# Minibinder design against a grass dirigent protein

The binder covered a largely β-strand surface of a dirigent protein from the grass family, Poaceae. In the 67-residue starting design, three strands paired with the target's backbone while a helix lay against nearby side chains.

Target sequence: MEGVRFGDTGVMDDMLTEGPTRASRHVGRAQGTYVTASLPRRDHEEGGGGPAMLLSMNLVLTDYGGSTMAVMGRNDVTEPVRELAVVGGTGRFRMATGYVLWKTNSWKGKSAVFELDP

Starting binder: SIIKIYINFDNIQYLRIGGTLYDIKDGKVTELSKGDDDDDEAEARAKEIAKLFKANEAVLTIVLDEN

A model of the two together, with the target as the first chain:
């Protein structure tokens, strides 16, 4: 990911759905930021090797009365599965702890999105 | 408990790169507000981030501790 530099920042407000497509029932929103928080490194660094982003987001979940789940972690976007921490929440998720496995659908989600790209 | 949901990168994303603000809709990068002019790489970086976001459409498996 040579195009991504230390300090690059994105802000997102993305739809959460029950199923893998936008047509699926809407279940909430993911609101947060991505910040590139890794300096350029030589190949001395082990593991994924790509840029690491700090992800901070609230999952606002409609099925839980608008309760929110606070999620934070290191998002190495070159890894197929990433683990993030549930650091708390509101409402039904007050004092929640746990983890989130972020599994990129590069082989599945891409085909669904690209098929709808006329 | 386990909650499985999908995150969809919708038509609206907001990116700040070197003072320039970008919007990403359906993978298309649109400049919203121009920053300093000496960063010719800013648009290329925004396009790489847009590809990254599109590739990161994902399933989130949320596992909560029981309490």
């Amino acid at each position: 990911m040579e195009g991504v530099r230390f300090g690059d920042t994105g802000v997102m407000d993305d739809m959460l759905t029950e199923g893998p497509t936008r047509a699926s029932r809407h279940v909430g929103r993911a609101q947060g930021t991505y910040v590139t928080a890794s300096l350029p490194r030589r190949d001395h660094e082990e593991g994924g090797g790509g840029p690491a982003m700090l992800l901070s987001m609230n999952l606002v979940l409609t099925d839980y009365g608008g309760s929110t789940m606070a999620v934070m972690g290191r998002n190495d976007v070159t890894e197929p599965v990433r683990e993030l921490a549930v650091v708390g929440g509101t409402g039904r998720f007050r004092m929640a702890t746990g983890y989130v496995l972020w599994k990129t659908n590069s082989w599945k989600g891409k085909s669904a999105v690209f098929e709808l790209d006329p | 408990s386990i909650i499985k949901i999908y995150i969809n990168f919708d038509n609206i994303q907001y990116l700040r790169i070197g003072g320039t603000l970008y919007d990403i809709k359906d993978g298309k990068v649109t400049e919203l507000s121009k920053g300093d002019d000496d960063d010719d790489e800013a648009e290329a970086r925004a396009k790489e981030i847009a590809k990254l976001f599109k590739a990161n459409e994902a399933v989130l498996t949320i596992v909560l501790d029981e309490n």

All structures and effects on binding were computed, not measured. Mutations are in the binder, and the residues they touched are the target's.

## 1. Y6P, I7F, N8M

Binder Y6 and N8 paired with the backbone of target T17 and M15, while I7 packed against D14, L16 and W102. With Y6P, I7F and N8M, predicted binding came out about equal to the starting design's, which remained the current lead.

Proline cannot donate a backbone hydrogen bond, but the strand apparently compensated by slipping one position. F7 took over the pairing with T17, and M8 inherited the old isoleucine's contacts.

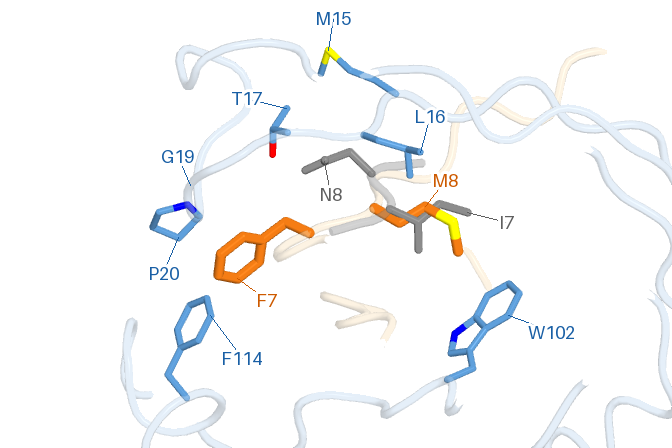
N8M and I7F near target L16, T17 and W102, with old side chains gray, new ones orange and target residues blue. Only one of the repeated predictions is pictured each time, with dashes for its possible hydrogen bonds; the text goes by what most predictions agree on, which may be fewer bonds.

## 2. F9E, L52T, V63A

Binder F9 touched target D14, L52 touched V77, and V63 paired with Y99. Computed against the current lead, F9E, L52T and V63A were flat for binding and were dropped.

E9 made little contact, but T52 still reached V77 and A63 kept its backbone bond. That bond probably mattered more than side-chain size at position 63.

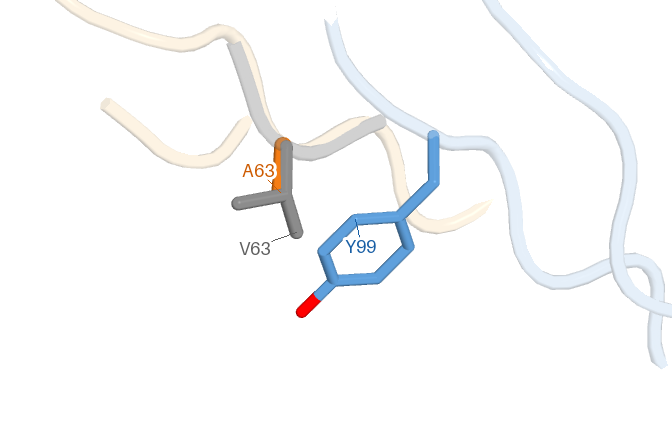
V63A beside target Y99.

## 3. D10E, Q13D, Y14F

Binder D10 rested on target M15, Q13 contacted M12 and D14, and Y14 paired with V11. Under D10E, Q13D and Y14F, predicted binding was essentially unaffected, so the lead stood.

E10 formed a salt bridge with target R29, while the new aspartate sat near the target's own D13. Attraction and repulsion may have cancelled.

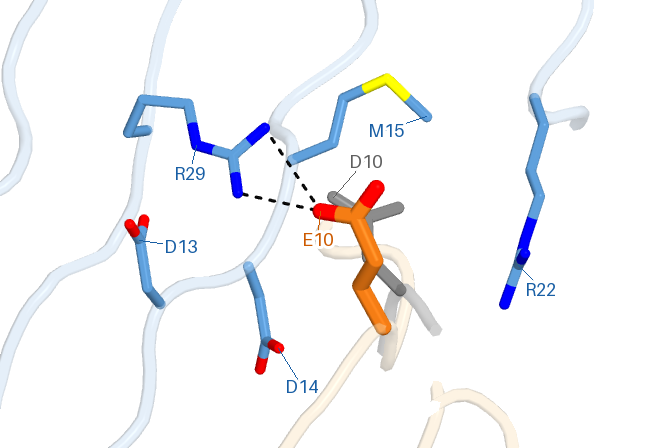
D10E near target D14, M15 and R29.

## 4. D10S, L15H, I17T

Binder D10 touched target M15, L15 lay on G10, and I17 grazed D8. For D10S, L15H and I17T, the computed verdict was favorable, and this mutant became the current lead.

H15 hydrogen-bonded to target Y34 and the T9 backbone, and T17 to D8, while S10 made little contact. Polar groups plausibly suited this patch better than hydrocarbon, though no mutation was isolated.

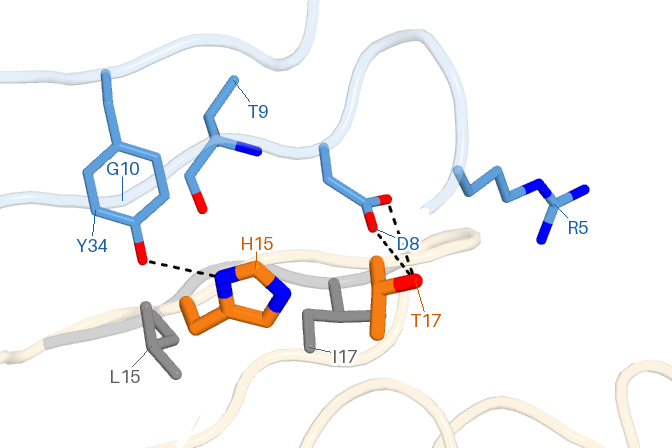
L15H and I17T near target D8, T9 and Y34.

## 5. N8D, T17I, F53L

Binder N8 bonded to target M15 and T17, the threonine at 17 bonded to D8, and F53 packed on Y34 and M53. Incorporating N8D, T17I and F53L reduced predicted affinity, and the mutant was discarded.

No reliable pose emerged. Losing the threonine hydroxyl and the asparagine's donor group may have contributed.

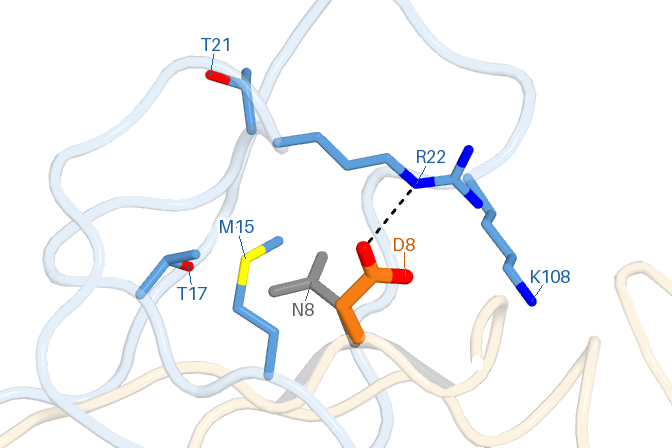
N8D near target M15, T17 and R22.

## 6. I12Q, D39E, F53V

Binder I12 brushed target V11 and M12, D39 formed a salt bridge with R5, and F53 touched Y34 and M53. With I12Q, D39E and F53V, predicted binding came out stronger, giving a new lead.

Q12 hydrogen-bonded to target D14 and Y34, while E39 and V53 made no lasting contact. Binder Y14 also gained contacts with D8 and Y34. The glutamine's polar reach was a likely contributor, and the smaller valine may have freed space around Y34.

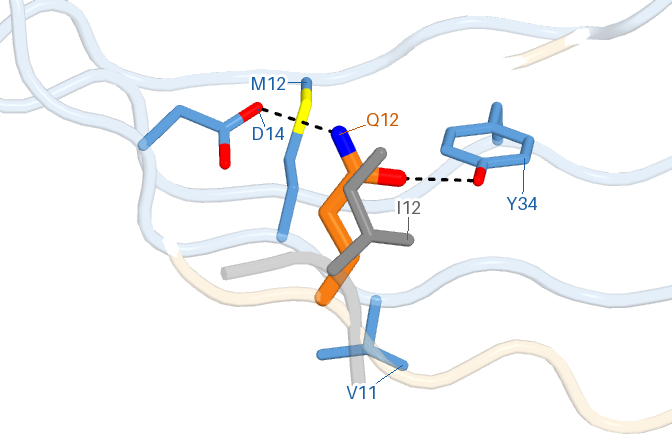
I12Q near target M12, D14 and Y34.

## 7. K4R, E57D, A58R

Binder K4 grazed target E18, E57 paired with N105, and A58 sat against W102. Modelled against the current lead, K4R, E57D and A58R were negative for binding and were not kept.

The pose shifted. R4 reached target Y64, and D57 formed a salt bridge with R22 but lost its backbone pairing. R58 lay close to target R82, so its charge and bulk may have displaced the strand.

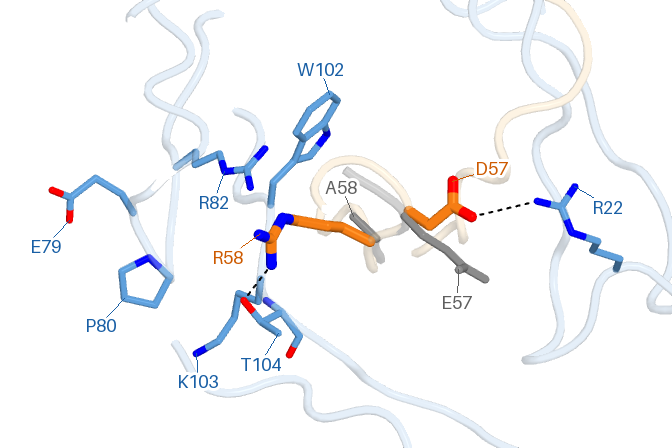
A58R and E57D near target R22, R82 and W102.

## 8. G18E, L52Y, L60D

Binder G18 lightly touched target R5, L52 packed on M53 and V77, and L60 on L59, V100 and W102. Under G18E, L52Y and L60D, predicted binding suffered badly, and the lead stood.

The model found no dependable pose. Placing a carboxylate among nonpolar side chains was the likeliest cause, although the other mutations could have contributed.

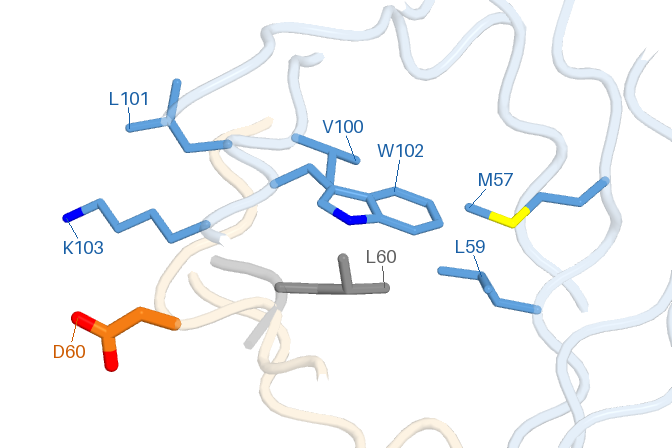
L60D laid onto the earlier design's pose, near target L59, V100 and W102.

## 9. Y6P, N8M, E57D

Binder Y6, N8 and E57 paired with the backbone of target T17, M15 and N105, respectively. For Y6P, N8M and E57D, the computed verdict was unfavorable, and the mutant was dropped.

The pose moved and all three pairings disappeared. M8 turned toward target L16 and W102, and D57 touched W107. Y6P and N8M had been tolerated in mutant 1, so the different background, the absence of I7F or the addition of E57D may explain the loss.

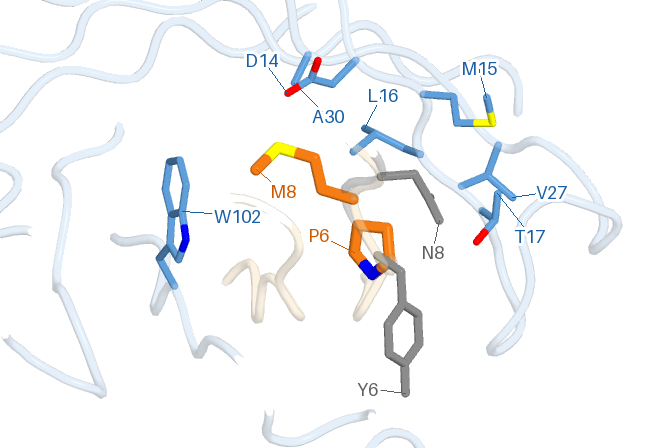
N8M and Y6P near target L16, T17 and W102.

## 10. I7K, N56Q

Binder I7 packed on target D14, L16, A30 and W102, and N56 also touched W102. Incorporating I7K and N56Q boosted predicted affinity, and both were carried forward.

K7 kept the isoleucine's contacts, added target M12 and formed a salt bridge with D14. Lysine plausibly fitted because its hydrocarbon stem could pack while its charged tip met the acid. Q56 added packing on Y34 and a backbone hydrogen bond to W102, so credit could not be separated.

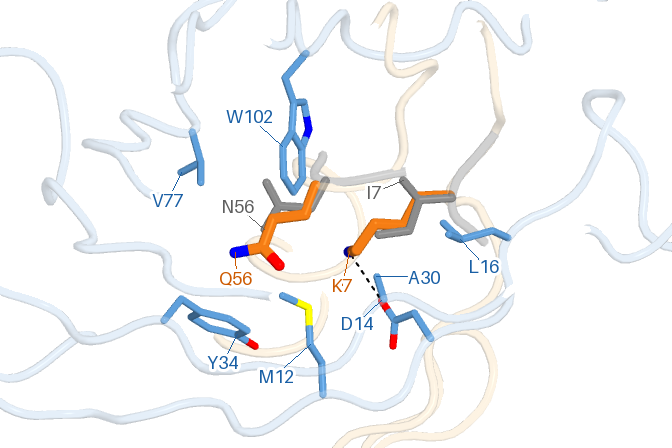
I7K and N56Q near target D14, Y34 and W102.

## 11. R45L, A58P, L60F

Binder R45 touched target G3, A58 touched W102, and L60 packed on V100 and W102. With R45L, A58P and L60F, predicted binding came out far weaker, and the lead was unchanged.

No credible pose remained. Proline may have distorted the pairing strand, and phenylalanine may have been too large for the leucine's place.

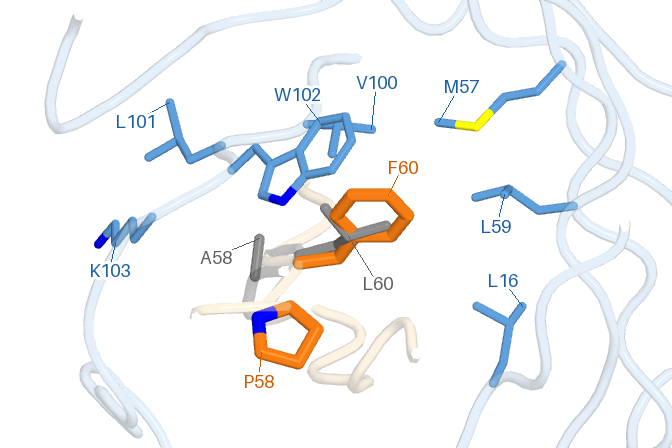
L60F and A58P near target V100 and W102.

## 12. N8L, F9M, R16A

Binder N8 bonded to target P20 and N105, and F9 packed on M15, T17, T21 and R22. Binder R16 formed a salt bridge with D8 but lay near R5. Computed against the current lead, N8L, F9M and R16A were positive for binding and were adopted.

L8 restored backbone pairing with target M15 and took over the phenylalanine's packing, while M9 made a backbone hydrogen bond to R22. A16 gave up both the salt bridge and the like-charge neighbor. Better strand pairing and less repulsion could both have helped.

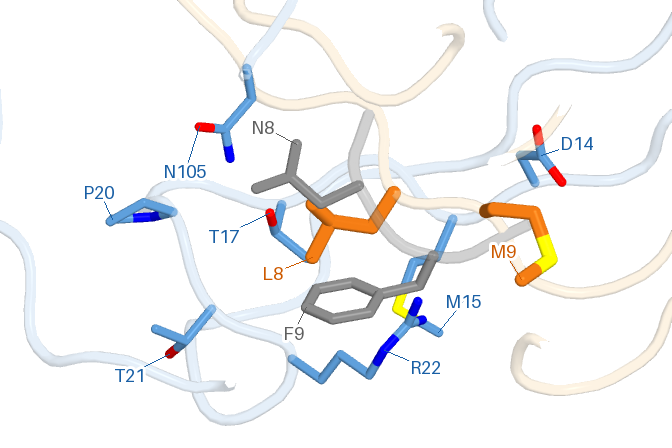
N8L and F9M near target M15, T17 and R22.

## 13. I5Y, R45D, D65E

Binder I5 packed on target L16, R45 contacted G3, R5 and D8, and D65 bonded to T97. Under I5Y, R45D and D65E, predicted binding suffered, and the mutant was set aside.

D45 formed a salt bridge with target R5 but lost the bonds to G3 and D8. Y5 moved to V27 and L61, binder I3 left F93, and E65 lost a side-chain hydrogen bond. One new charge pair apparently did not repay these losses.

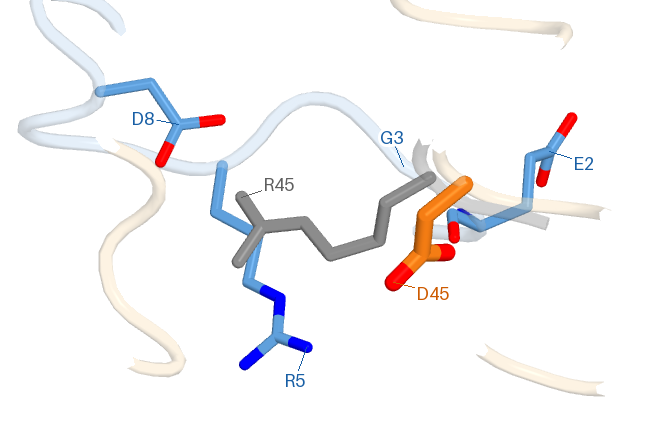
R45D near target G3, R5 and D8.

## 14. Q12H, Q13I, E31I

Binder Q12 bonded to target D14 and Y34, Q13 paired with V11, and E31 had no stable contact. For Q12H, Q13I and E31I, the computed verdict was favorable, and this mutant became the current lead.

H12 and I13 kept their predecessors' contacts, I31 made none, and binder S10 gained a hydrogen bond to target R29. The contacts explained little, though isoleucine's preference for strands may have steadied the binder.

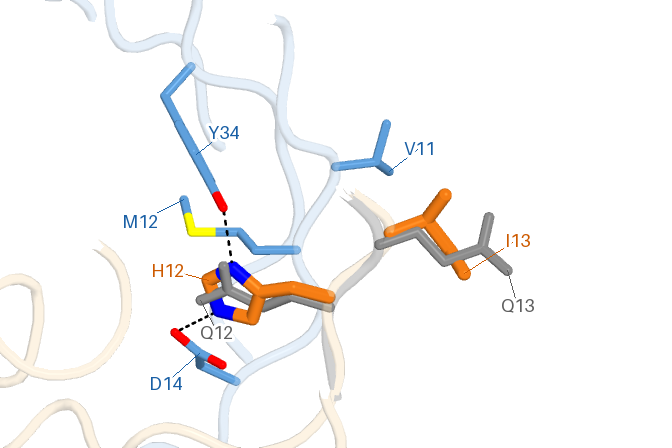
Q12H and Q13I near target V11, D14 and Y34.

## 15. I13Y, I62L

Binder I13 paired with target V11, and I62 packed on M69 and V100. Incorporating I13Y and I62L sharply reduced predicted affinity, and neither was kept.

L62 retained its packing and added target L59. Y13 turned to M12 and D14, binder Y14 took over the V11 pairing, and binder N11 lost its pairing with D13. A disturbed strand register was a plausible cause, but the size of the drop was not well explained.

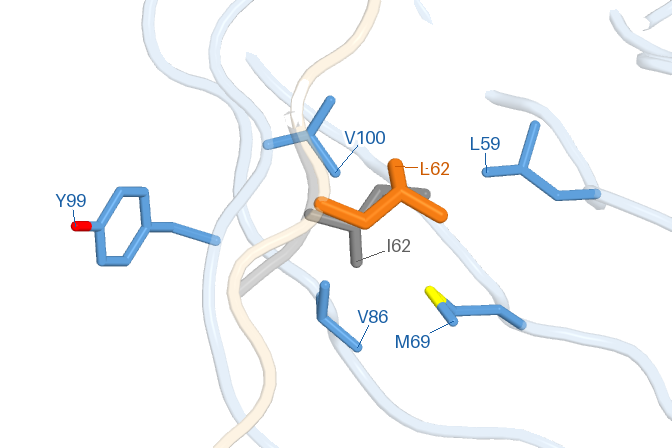
I62L near target L59, M69 and V100.

## 16. V63W, D65Q

Binder V63 paired with and packed on target Y99, and D65 did likewise with T97. With V63W and D65Q, predicted binding came out about equal, so the lead stood.

Both backbone pairings survived, as did the side-chain bond to T97. With alanine also tolerated earlier, position 63 appeared indifferent to size.

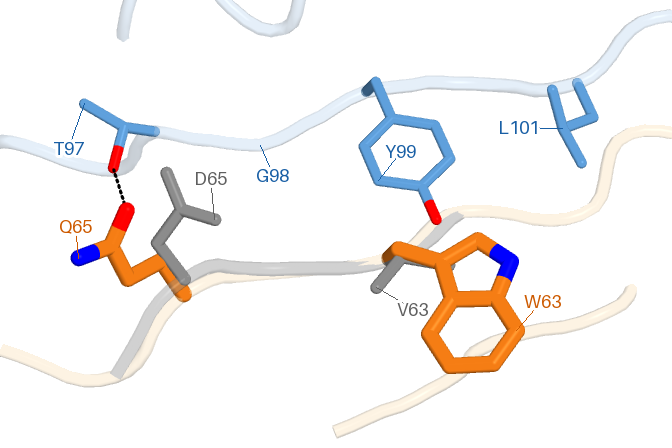
V63W and D65Q near target T97 and Y99.

## The final design and what the target favors

Mutant 14 was the best overall, combining the changes from mutants 4, 6, 10, 12 and 14. Its modelled interface was confident, and its predicted binding far exceeded the starting design's.

Final binder: SIIKIYKLMSNHIYHATGGTLYDIKDGKVTILSKGDDDEDEAEARAKEIAKLVKAQEAVLTIVLDEN

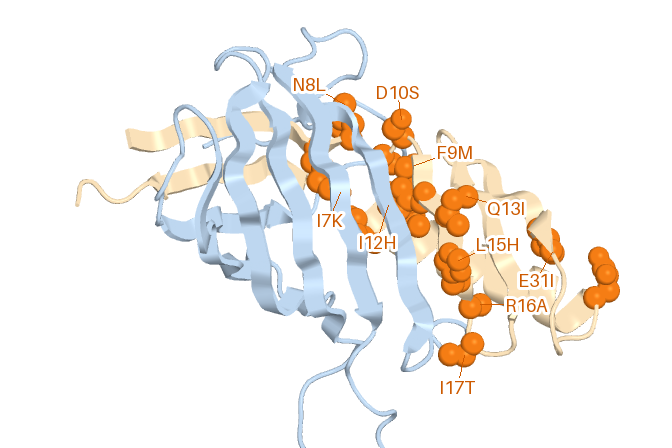
The final complex, with the target pale blue, the binder pale orange and side chains that differ from the start as orange spheres.

The predictions favored intact backbone pairing along two target edges: T9 to T17, through binder strands 1 and 2, and T97 to N105, through binder positions 57 to 65. Beside the second edge, the best design kept a small A58 against target W102 and aliphatic L60, I62 and L64 over V100, M69 and F93. Binder position 63 accepted small and large side chains.

Around target D8, D14 and Y34, the predictions favored polar partners: lysine at binder position 7, histidine or glutamine at 12, histidine at 15, threonine at 17 and arginine at 45. Leucine at 8 suited the surface around target T17 and R22.

Mutants with arginine or proline at binder position 58, aspartate or phenylalanine at 60, aspartate at 57, or I13Y with I62L were predicted to bind worse. These are best avoided, although every mutation was tested alongside others and none was individually shown to be responsible.